User: A histidine sits on a helix of my target, a bacterial DUF5659 domain-containing protein, facing a nanobody. What surrounds it?

The target sequence is MAASSLETTDIFRGAFFMCMGGDLADIRFRTNGKQIATFSFTGEDLQKHDLAYRNGRALVNPLQFREALNHLRDILFERLRKQQSQRNEMRYDRKRKDKRHQAYSRY

The starting nanobody is QVQLVESGGGLVQPGGSLRLSCAASRSILRFLTVGWYRQAPGKERESVASHTTGGSTEYADSVKGRFTISRDNAKNTVYLQMNSLKPEDTAVYYCTTYESALNEESWGQGTQVTVSS

Backbone model:
């Protein structure tokens, strides 16, 4: 199966994807005041894992799931903090490199 | 902010082997891409190996077949097994982690590997 991507607003579904080896690639927020986060995941066989989750056939180690959920919450709050700080301080054209490409070339 | 501590470096003869270890300060290593970089004297840092959360690995061409990255999530530790070492492998080796959603990286202090007769 090729690499795939999925988005969800359900943090529990997101925690399941992390238990299955999915990578949390991004968190996106609505711009008009609602505090709804969308979690973007990449990984192999995410569609198959998602089907298992939706059909009630997903199996996880409970400790791993708790750790994944806590990690997602930590990331979510840190992204909210960074987003608020950027909006409060200044407006600039953001000069950003794609972080996945940058991981191998930052030196 | 993951604190990373490398160990296992040292002096070894050409053809020898070393196993580097990297202990993380928090039990979240399984949710991060992990990797090893090295920097030889007078050279830029270069990626040596990486290991994604899903289990995919990548290696620099110069080390393929000789080096193996692995992780033990239960021990919160990343390893680099280095076999068939050559003098050109001499460098400071750094353990790294990367969290894509935050665009954040963490680095260890480095451990020296010296391959010399």
């Amino acid at each position: 199966m090729a690499a795939s991507s999925l988005e969800t607003t359900d943090i529990f579904r997101g925690a399941f994807f992390m238990c299955m080896g999915g990578d949390l690639a991004d968190i996106r927020f609505r711009t008009n005041g609602k505090q709804i986060a969308t979690f973007s995941f990449t990984g192999e066989d995410l569609q198959k894992h998602d089907l298992a989750y939706r059909n009630g056939r997903a199996l996880v180690n409970p400790l791993q799931f708790r750790e994944a959920l806590n990690h997602l919450r930590d990331i979510l709050f840190e992204r909210l903090r960074k987003q608020q700080s950027q909006r409060n301080e200044m407006r600039y054209d953001r000069k950003r490199k794609d972080k996945r490409h940058q991981a191998y070339s930052r030196y | 902010q993951v604190q990373l501590v490398e160990s296992g470096g040292g002096l070894v003869q050409p053809g020898g082997s070393l196993r580097l270890s990297c202990a993380a300060s928090r039990s979240i290593l399984r949710f991060l891409t992990v990797g090893w970089y090295r920097q030889a004297p007078g050279k830029e840092r270069e990626s040596v190996a990486s290991h994604t959360t899903g289990g995919s690995t990548e290696y620099a061409d110069s080390v393929k077949g000789r080096f193996t990255i692995s992780r033990d999530n239960a021990k919160n530790t990343v390893y680099l097994q280095m076999n068939s070492l050559k003098p050109e492998d001499t460098a400071v080796y750094y353990c790294t982690t990367y969290e894509s959603a935050l665009n954040e990286e963490s680095w260890g202090q480095g451990t020296q590997v010296t391959v010399s007769s």

Model: That is His71, numbering each chain sequentially rather than by an antibody scheme. The nanobody's Ile28, Phe31 and Glu99 all meet it. CDR1 covers the helical surface around the target's Glu67, CDR2 hydrogen-bonds to its loop residue Gly21, and CDR3 spans its strand at Leu24 and its helix from Ile75 to Lys82. All structures and binding outcomes here are computed, with nothing measured.

User: What does S27R/L102M do?

Model: It is predicted to be beneficial, so this candidate becomes the parent, the design that takes further edits. In CDR1, Ser27 has no stable contact, whereas Arg27 forms a salt bridge to the target's Glu67, which Arg30 gives up. In CDR3, Met102 keeps leucine's contacts with the target's Ile75, Glu78 and Arg79 and also reaches Lys82, perhaps because it is longer and more flexible. Either edit could be responsible.

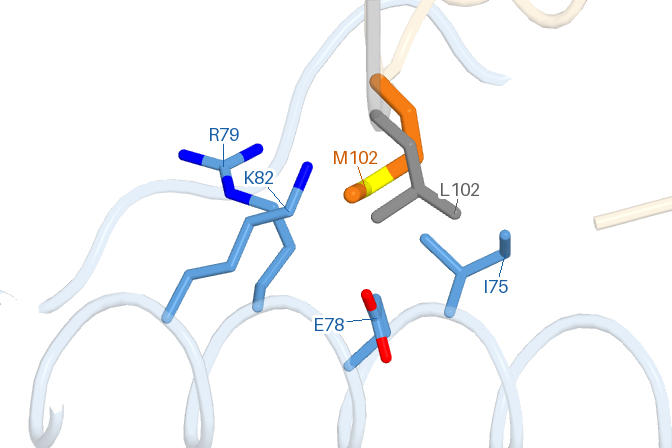
L102M beside the target's Ile75, Glu78, Arg79 and Lys82, with the old side chain gray, the new one orange and target residues blue. Here and below, any dashes link polar atoms that lie close in one sampled model; the text goes by what most predictions agree on, which may be fewer bonds.

User: And R30Q/N103G?

Model: This candidate is predicted to bind better and is the new parent. The nanobody's Arg30 hydrogen-bonds to the target's Gln64 and Cys19 backbone; the shorter, uncharged Gln30 keeps only the Gln64 bond. Position 103 in CDR3 has no lasting contact as asparagine or glycine. The contacts do not explain the gain.

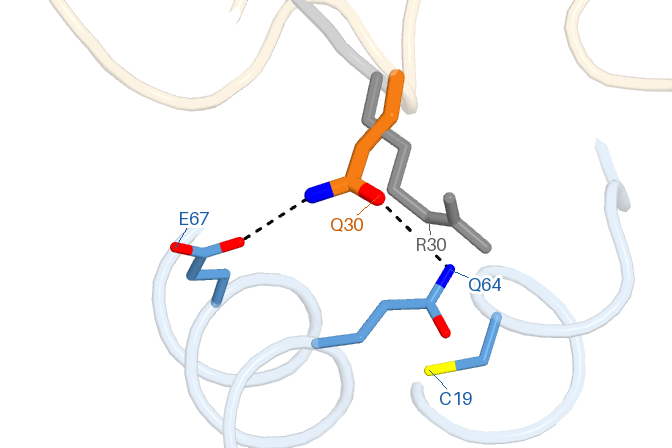
R30Q with the target's Cys19, Gln64 and Glu67.

User: What about A101F/M102L?

Model: The pair is predicted to be strongly deleterious. The nanobody's Ala101 pairs backbone to backbone with the target's Leu24, and its backbone also bonds to Arg79. Phe101 touches more of the strand but loses both bonds, suggesting that the ring displaces the loop. Leu102 lets go of the target's Arg79 and Lys82, while Ile28 loses His71 and Ser100 loses its bond to Asp23.

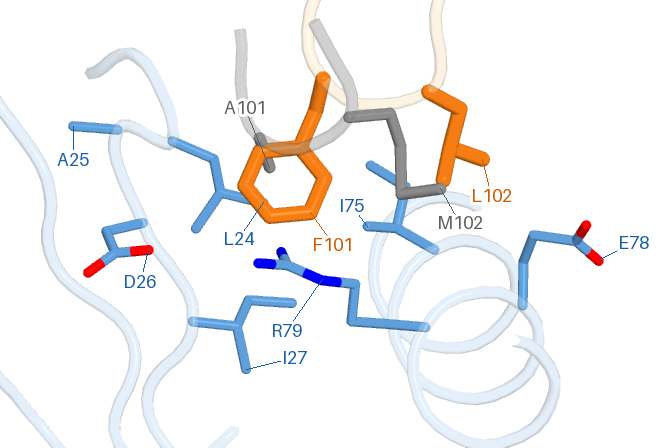
A101F/M102L amid the target's Leu24 to Ile27, Ile75, Glu78 and Arg79.

User: How does R27W/F31Y fare?

Model: Predicted binding is far worse, with no reliable placement of the nanobody. The parent's Arg27 only grazes the target's Glu67, but Phe31 nestles among Met18, Gln64, Glu67, Ala68 and His71. An added hydroxyl may not fit there, though the bulky tryptophan could also be responsible.

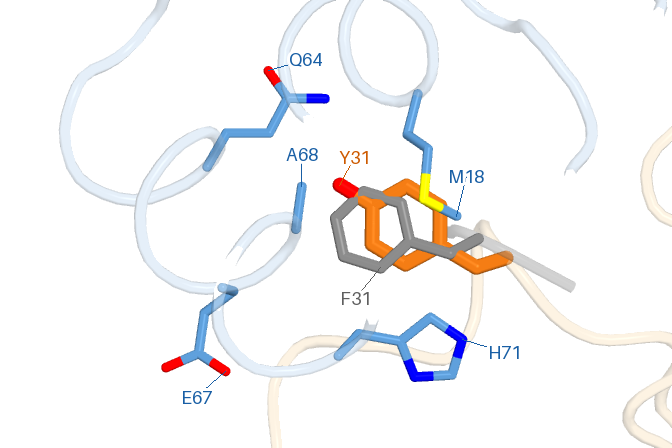
F31Y with the target's Met18, Gln64, Glu67, Ala68 and His71.

User: What happens with T53N/S100T?

Model: It is predicted to bind worse. In CDR2, Thr53 bonds to the backbone of the target's Gly21; Asn53 rests against Gly21 and bonds to Gly22 instead. Thr100 keeps serine's bond to the target's Asp23 and adds contact with Ala25. Little is visibly lost, so the cause is unclear.

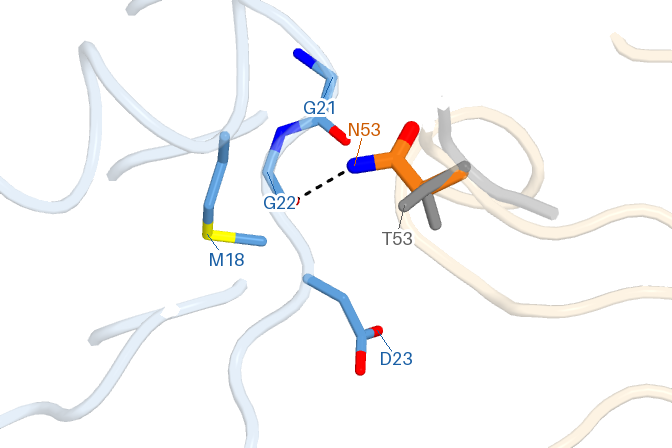
T53N near the target's Met18, Gly21, Gly22 and Asp23.

User: And R27S/A101F/E104N?

Model: The predicted effect is deleterious. Phe101 again loses alanine's backbone bonds. Asn104 hydrogen-bonds to the target's Glu78, removing a like-charge pairing but also the salt bridge to Lys82. Ser27 touches the target's Glu67, which Arg26 now bridges, and Ile28 shifts there from His71. Gln30 gains contact with Gln64, but CDR2 loses its bonds to Gly21, suggesting a broad rearrangement.

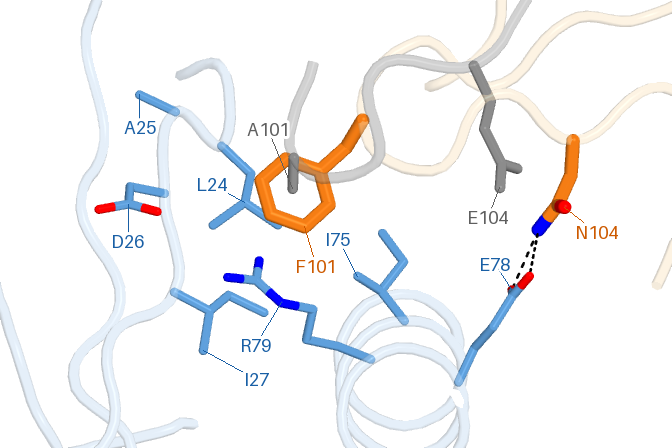
A101F/E104N with the target's Leu24 to Ile27, Ile75, Glu78 and Arg79.

User: What does I28F/T53I give?

Model: A candidate predicted to bind worse. Phe28 lies against the target's His71, as isoleucine does. Ile53 touches the target's Gly21 and Asp23 but has no hydroxyl for threonine's hydrogen bond, and Gln30 loses its bond to Gln64. These losses may contribute.

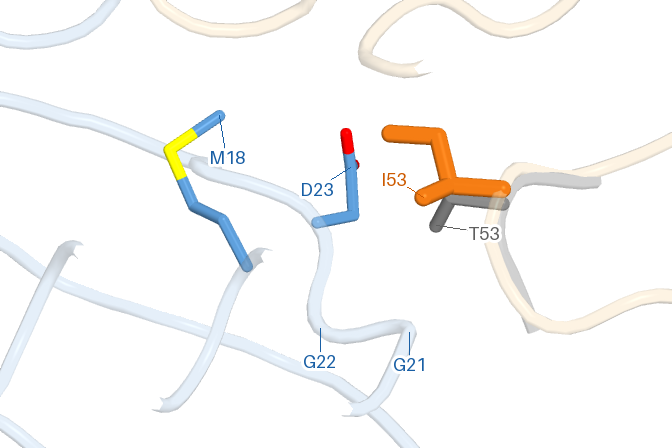
T53I beside the target's Met18, Gly21, Gly22 and Asp23.

User: How about S100Q/A101G?

Model: This is predicted to be highly deleterious, and the complex has no dependable arrangement. The parent's Ser100 bonds to the target's Asp23, and Ala101 fits against Leu24 and Asp26. Glycine removes the methyl group and may loosen the backbone that pairs with the strand, though glutamine's share is unknown.

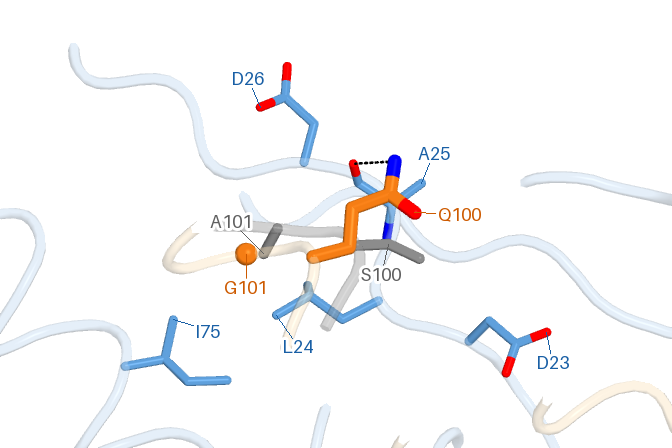
S100Q/A101G with the target's Asp23 to Asp26 and Ile75.

User: And I28P/L32K/M102F?

Model: It is predicted to bind much worse, without settling into a credible position. In the parent, Ile28 leans on the target's His71, Leu32 brushes it, and Met102 lies along the helix. Proline could distort CDR1, lysine introduces charge, and phenylalanine is stiffer than methionine; any might matter.

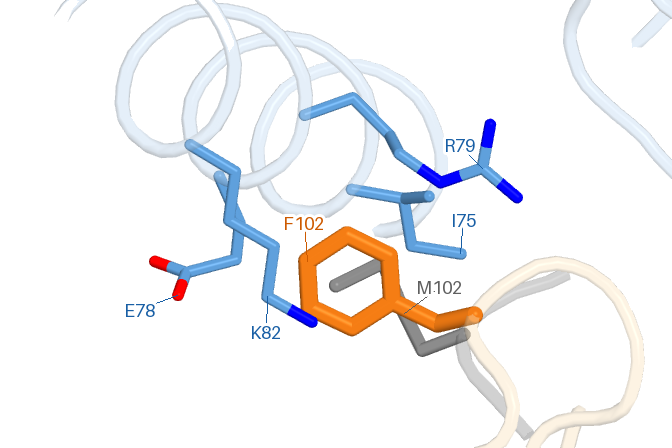
M102F with the target's Ile75, Glu78, Arg79 and Lys82.

User: What comes of L32F/S100A?

Model: A large drop in predicted binding, with the docking left uncertain. Alanine lacks the hydroxyl through which Ser100 bonds to the target's Asp23. Leu32 hardly meets the target's His71, so a ring there might instead disturb the nanobody's own loop.

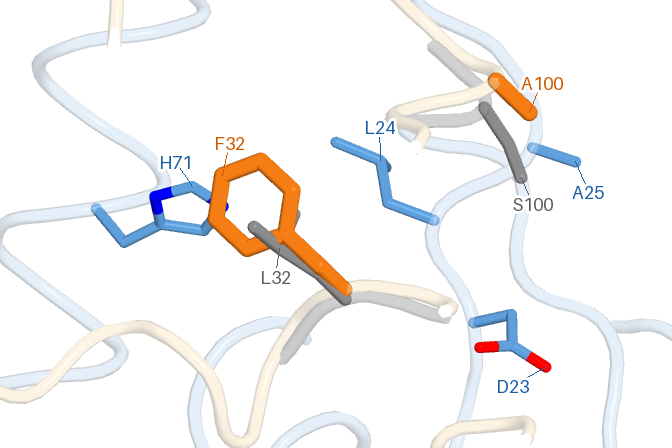
L32F/S100A with the target's Asp23, Leu24, Ala25 and His71.

User: What about T53V/A101P?

Model: The combination is predicted to be severely deleterious, and no trustworthy complex emerges. Valine cannot make Thr53's bond to the target's Gly21. Proline has no backbone NH and restricts the chain, which could spoil Ala101's pairing with the target's Leu24.

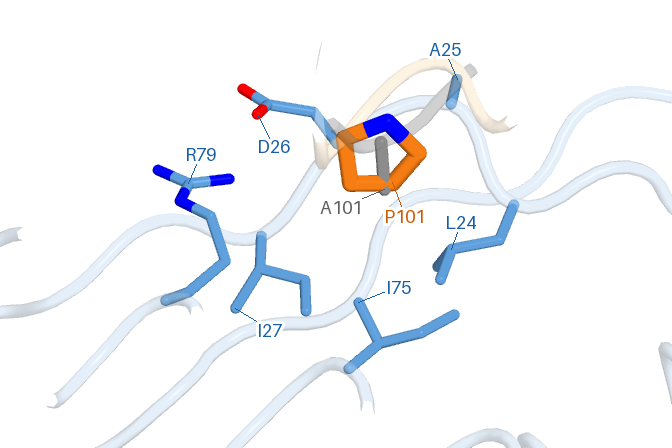
A101P with the target's Leu24 to Ile27, Ile75 and Arg79.

User: And T53V/M102Y?

Model: This candidate is predicted to bind far worse. Val53 touches the target's Gly21 and Asp23, but both CDR2 bonds to Gly21, from Thr53 and Gly54, disappear. Tyr102 keeps methionine's other contacts on the target helix but misses Lys82. A bond gained between Glu99 and the target's His71 apparently cannot compensate.

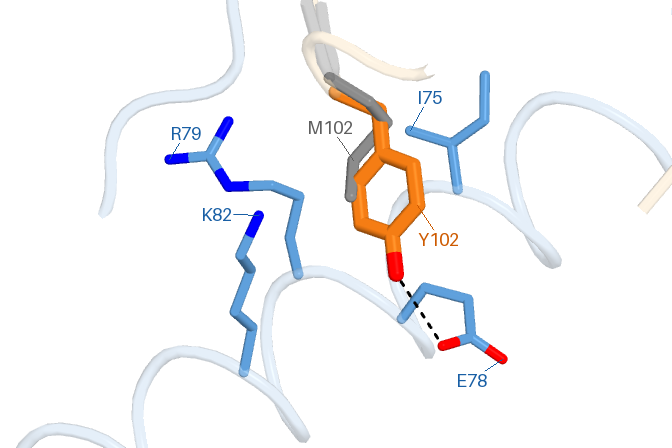
M102Y against the target's Ile75, Glu78, Arg79 and Lys82.

User: How does T53A/S56L/S100G do?

Model: Its predicted effect is strongly deleterious, leaving the binding mode unresolved. The edits remove the hydroxyls that bond Thr53 to the target's Gly21 and Ser100 to its Asp23. They also put a greasy leucine in CDR2 where Ser56 skims the target's Glu44.

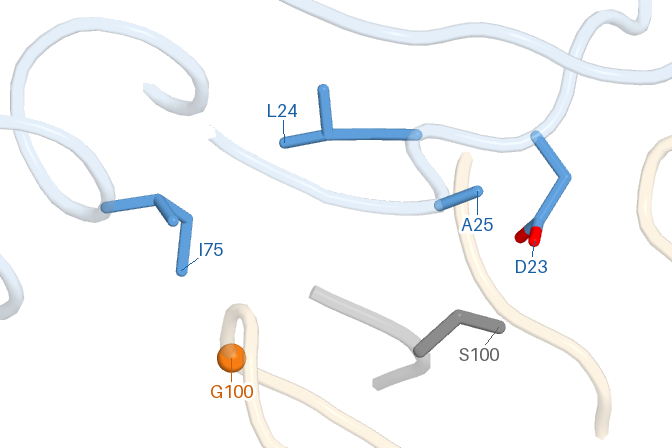
S100G, laid onto the parent's pose, with the target's Asp23, Leu24, Ala25 and Ile75.

User: What of L29F/T53P/S100K?

Model: It is predicted to be beneficial and becomes the parent. Pro53 rests against the target's Gly21 and Lys100 against Ala25, replacing the hydrogen bonds of Thr53 and Ser100, so neither bond is essential. Position 29 in CDR1 has no persistent contact before or after. Proline may stiffen CDR2, and lysine may suit the acidic strand, but no edit can be credited alone.

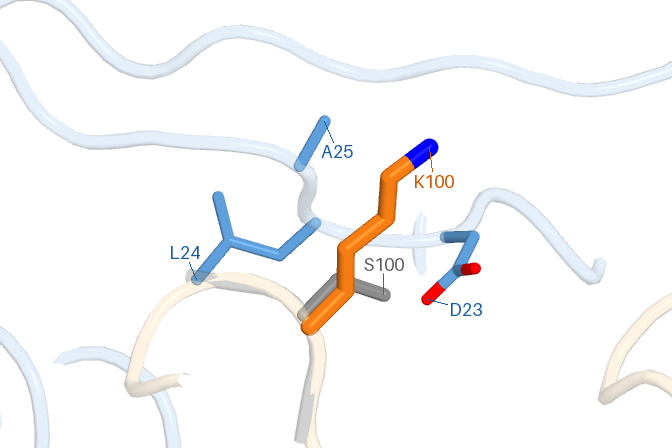
S100K beside the target's Asp23, Leu24 and Ala25.

User: And G54L/S56F?

Model: Binding is predicted to be much worse. Leu54 touches the target's Gly21 but loses glycine's backbone bond to it, perhaps because this turn leaves little room for a side chain. Phe56, like serine, only grazes the target's Glu44. Pro53 loses Gly21 and Ala101 loses its pairing with Leu24, although Glu99 gains a bond to His71.

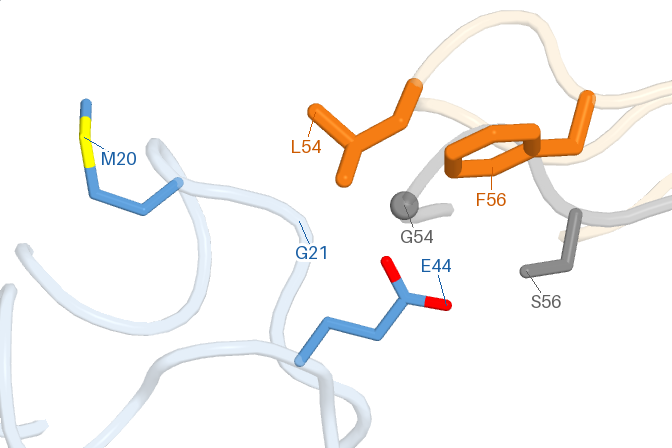
G54L/S56F with the target's Met20, Gly21 and Glu44.

User: What does R26I/F31Y/L32Y do?

Model: It is predicted to be very deleterious, with no convincing fit to the target. The parent's Arg26 and Leu32 make only glancing contact with the target's Asp74 and His71, respectively, whereas Phe31 is well surrounded. Both candidates with Tyr31 lose a defined pose, which casts suspicion on the hydroxyl without isolating it.

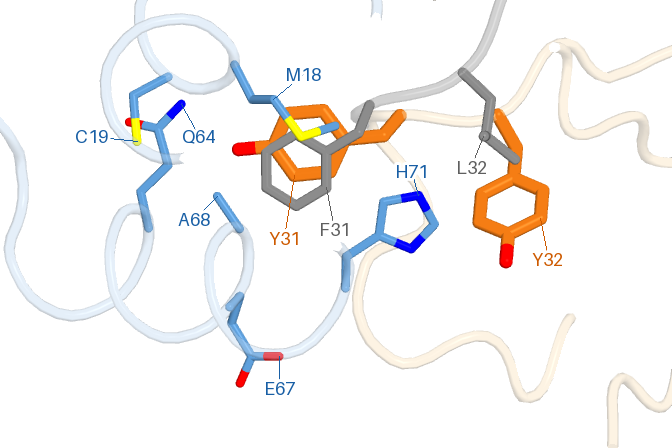
F31Y/L32Y with the target's Met18, Cys19, Gln64, Glu67, Ala68 and His71.

User: And R27I/K100L?

Model: This candidate is predicted to bind far worse. Ile27 still touches the target's Glu67 but cannot form Arg27's salt bridge, and Gln30 loses its bond to Glu67 too. Leu100 meets the target's Ala25 just as lysine does. Removing positive charge near acidic surfaces is a plausible cause.

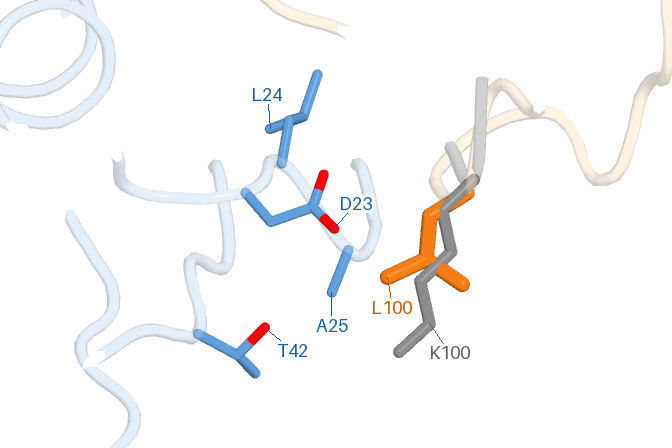
K100L with the target's Asp23, Leu24, Ala25 and Thr42.

User: Which design is best overall?

Model: The parent carrying S27R/L29F/R30Q/T53P/S100K/L102M/N103G. It is predicted to bind far better than the start, with moderate confidence in the modelled interface.

Its sequence is QVQLVESGGGLVQPGGSLRLSCAASRRIFQFLTVGWYRQAPGKERESVASHTPGGSTEYADSVKGRFTISRDNAKNTVYLQMNSLKPEDTAVYYCTTYEKAMGEESWGQGTQVTVSS

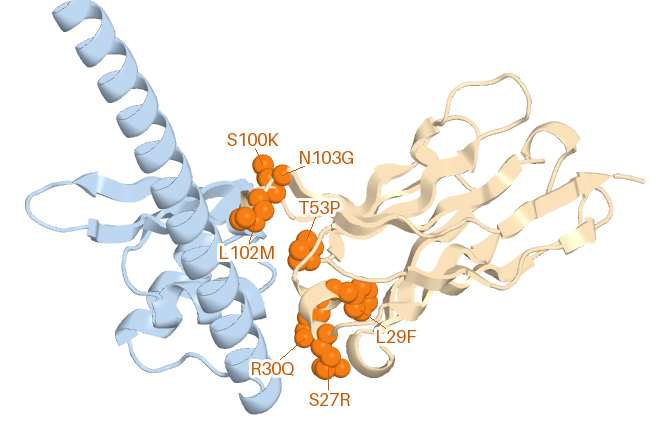
The final complex, with the target pale blue, the nanobody pale orange and side chains that differ from the start as orange spheres.

User: So what does this target want from a binder?

Model: Edits always come in groups here, so single-position preferences are inferences. In CDR1, the predictions favor Phe31 among the target's Met18, Ala68 and His71, with nonpolar Ile28 also against His71. Positively charged Arg27 and polar Gln30 serve the target's Glu67 and Gln64. In CDR2, they favor Pro53 and Gly54 close against the target's Gly21.

In CDR3, they favor Lys100 beside the target's Ala25, a small Ala101 whose backbone pairs with Leu24, and a flexible Met102 along Ile75 to Lys82, with Glu99 also touching Ile75. They lean against tyrosine at the nanobody's position 31, bulk at 54, aromatic rings at 101 or 102, glycine or proline at 101, and trading the positive charges at 27 and 100 for greasy side chains.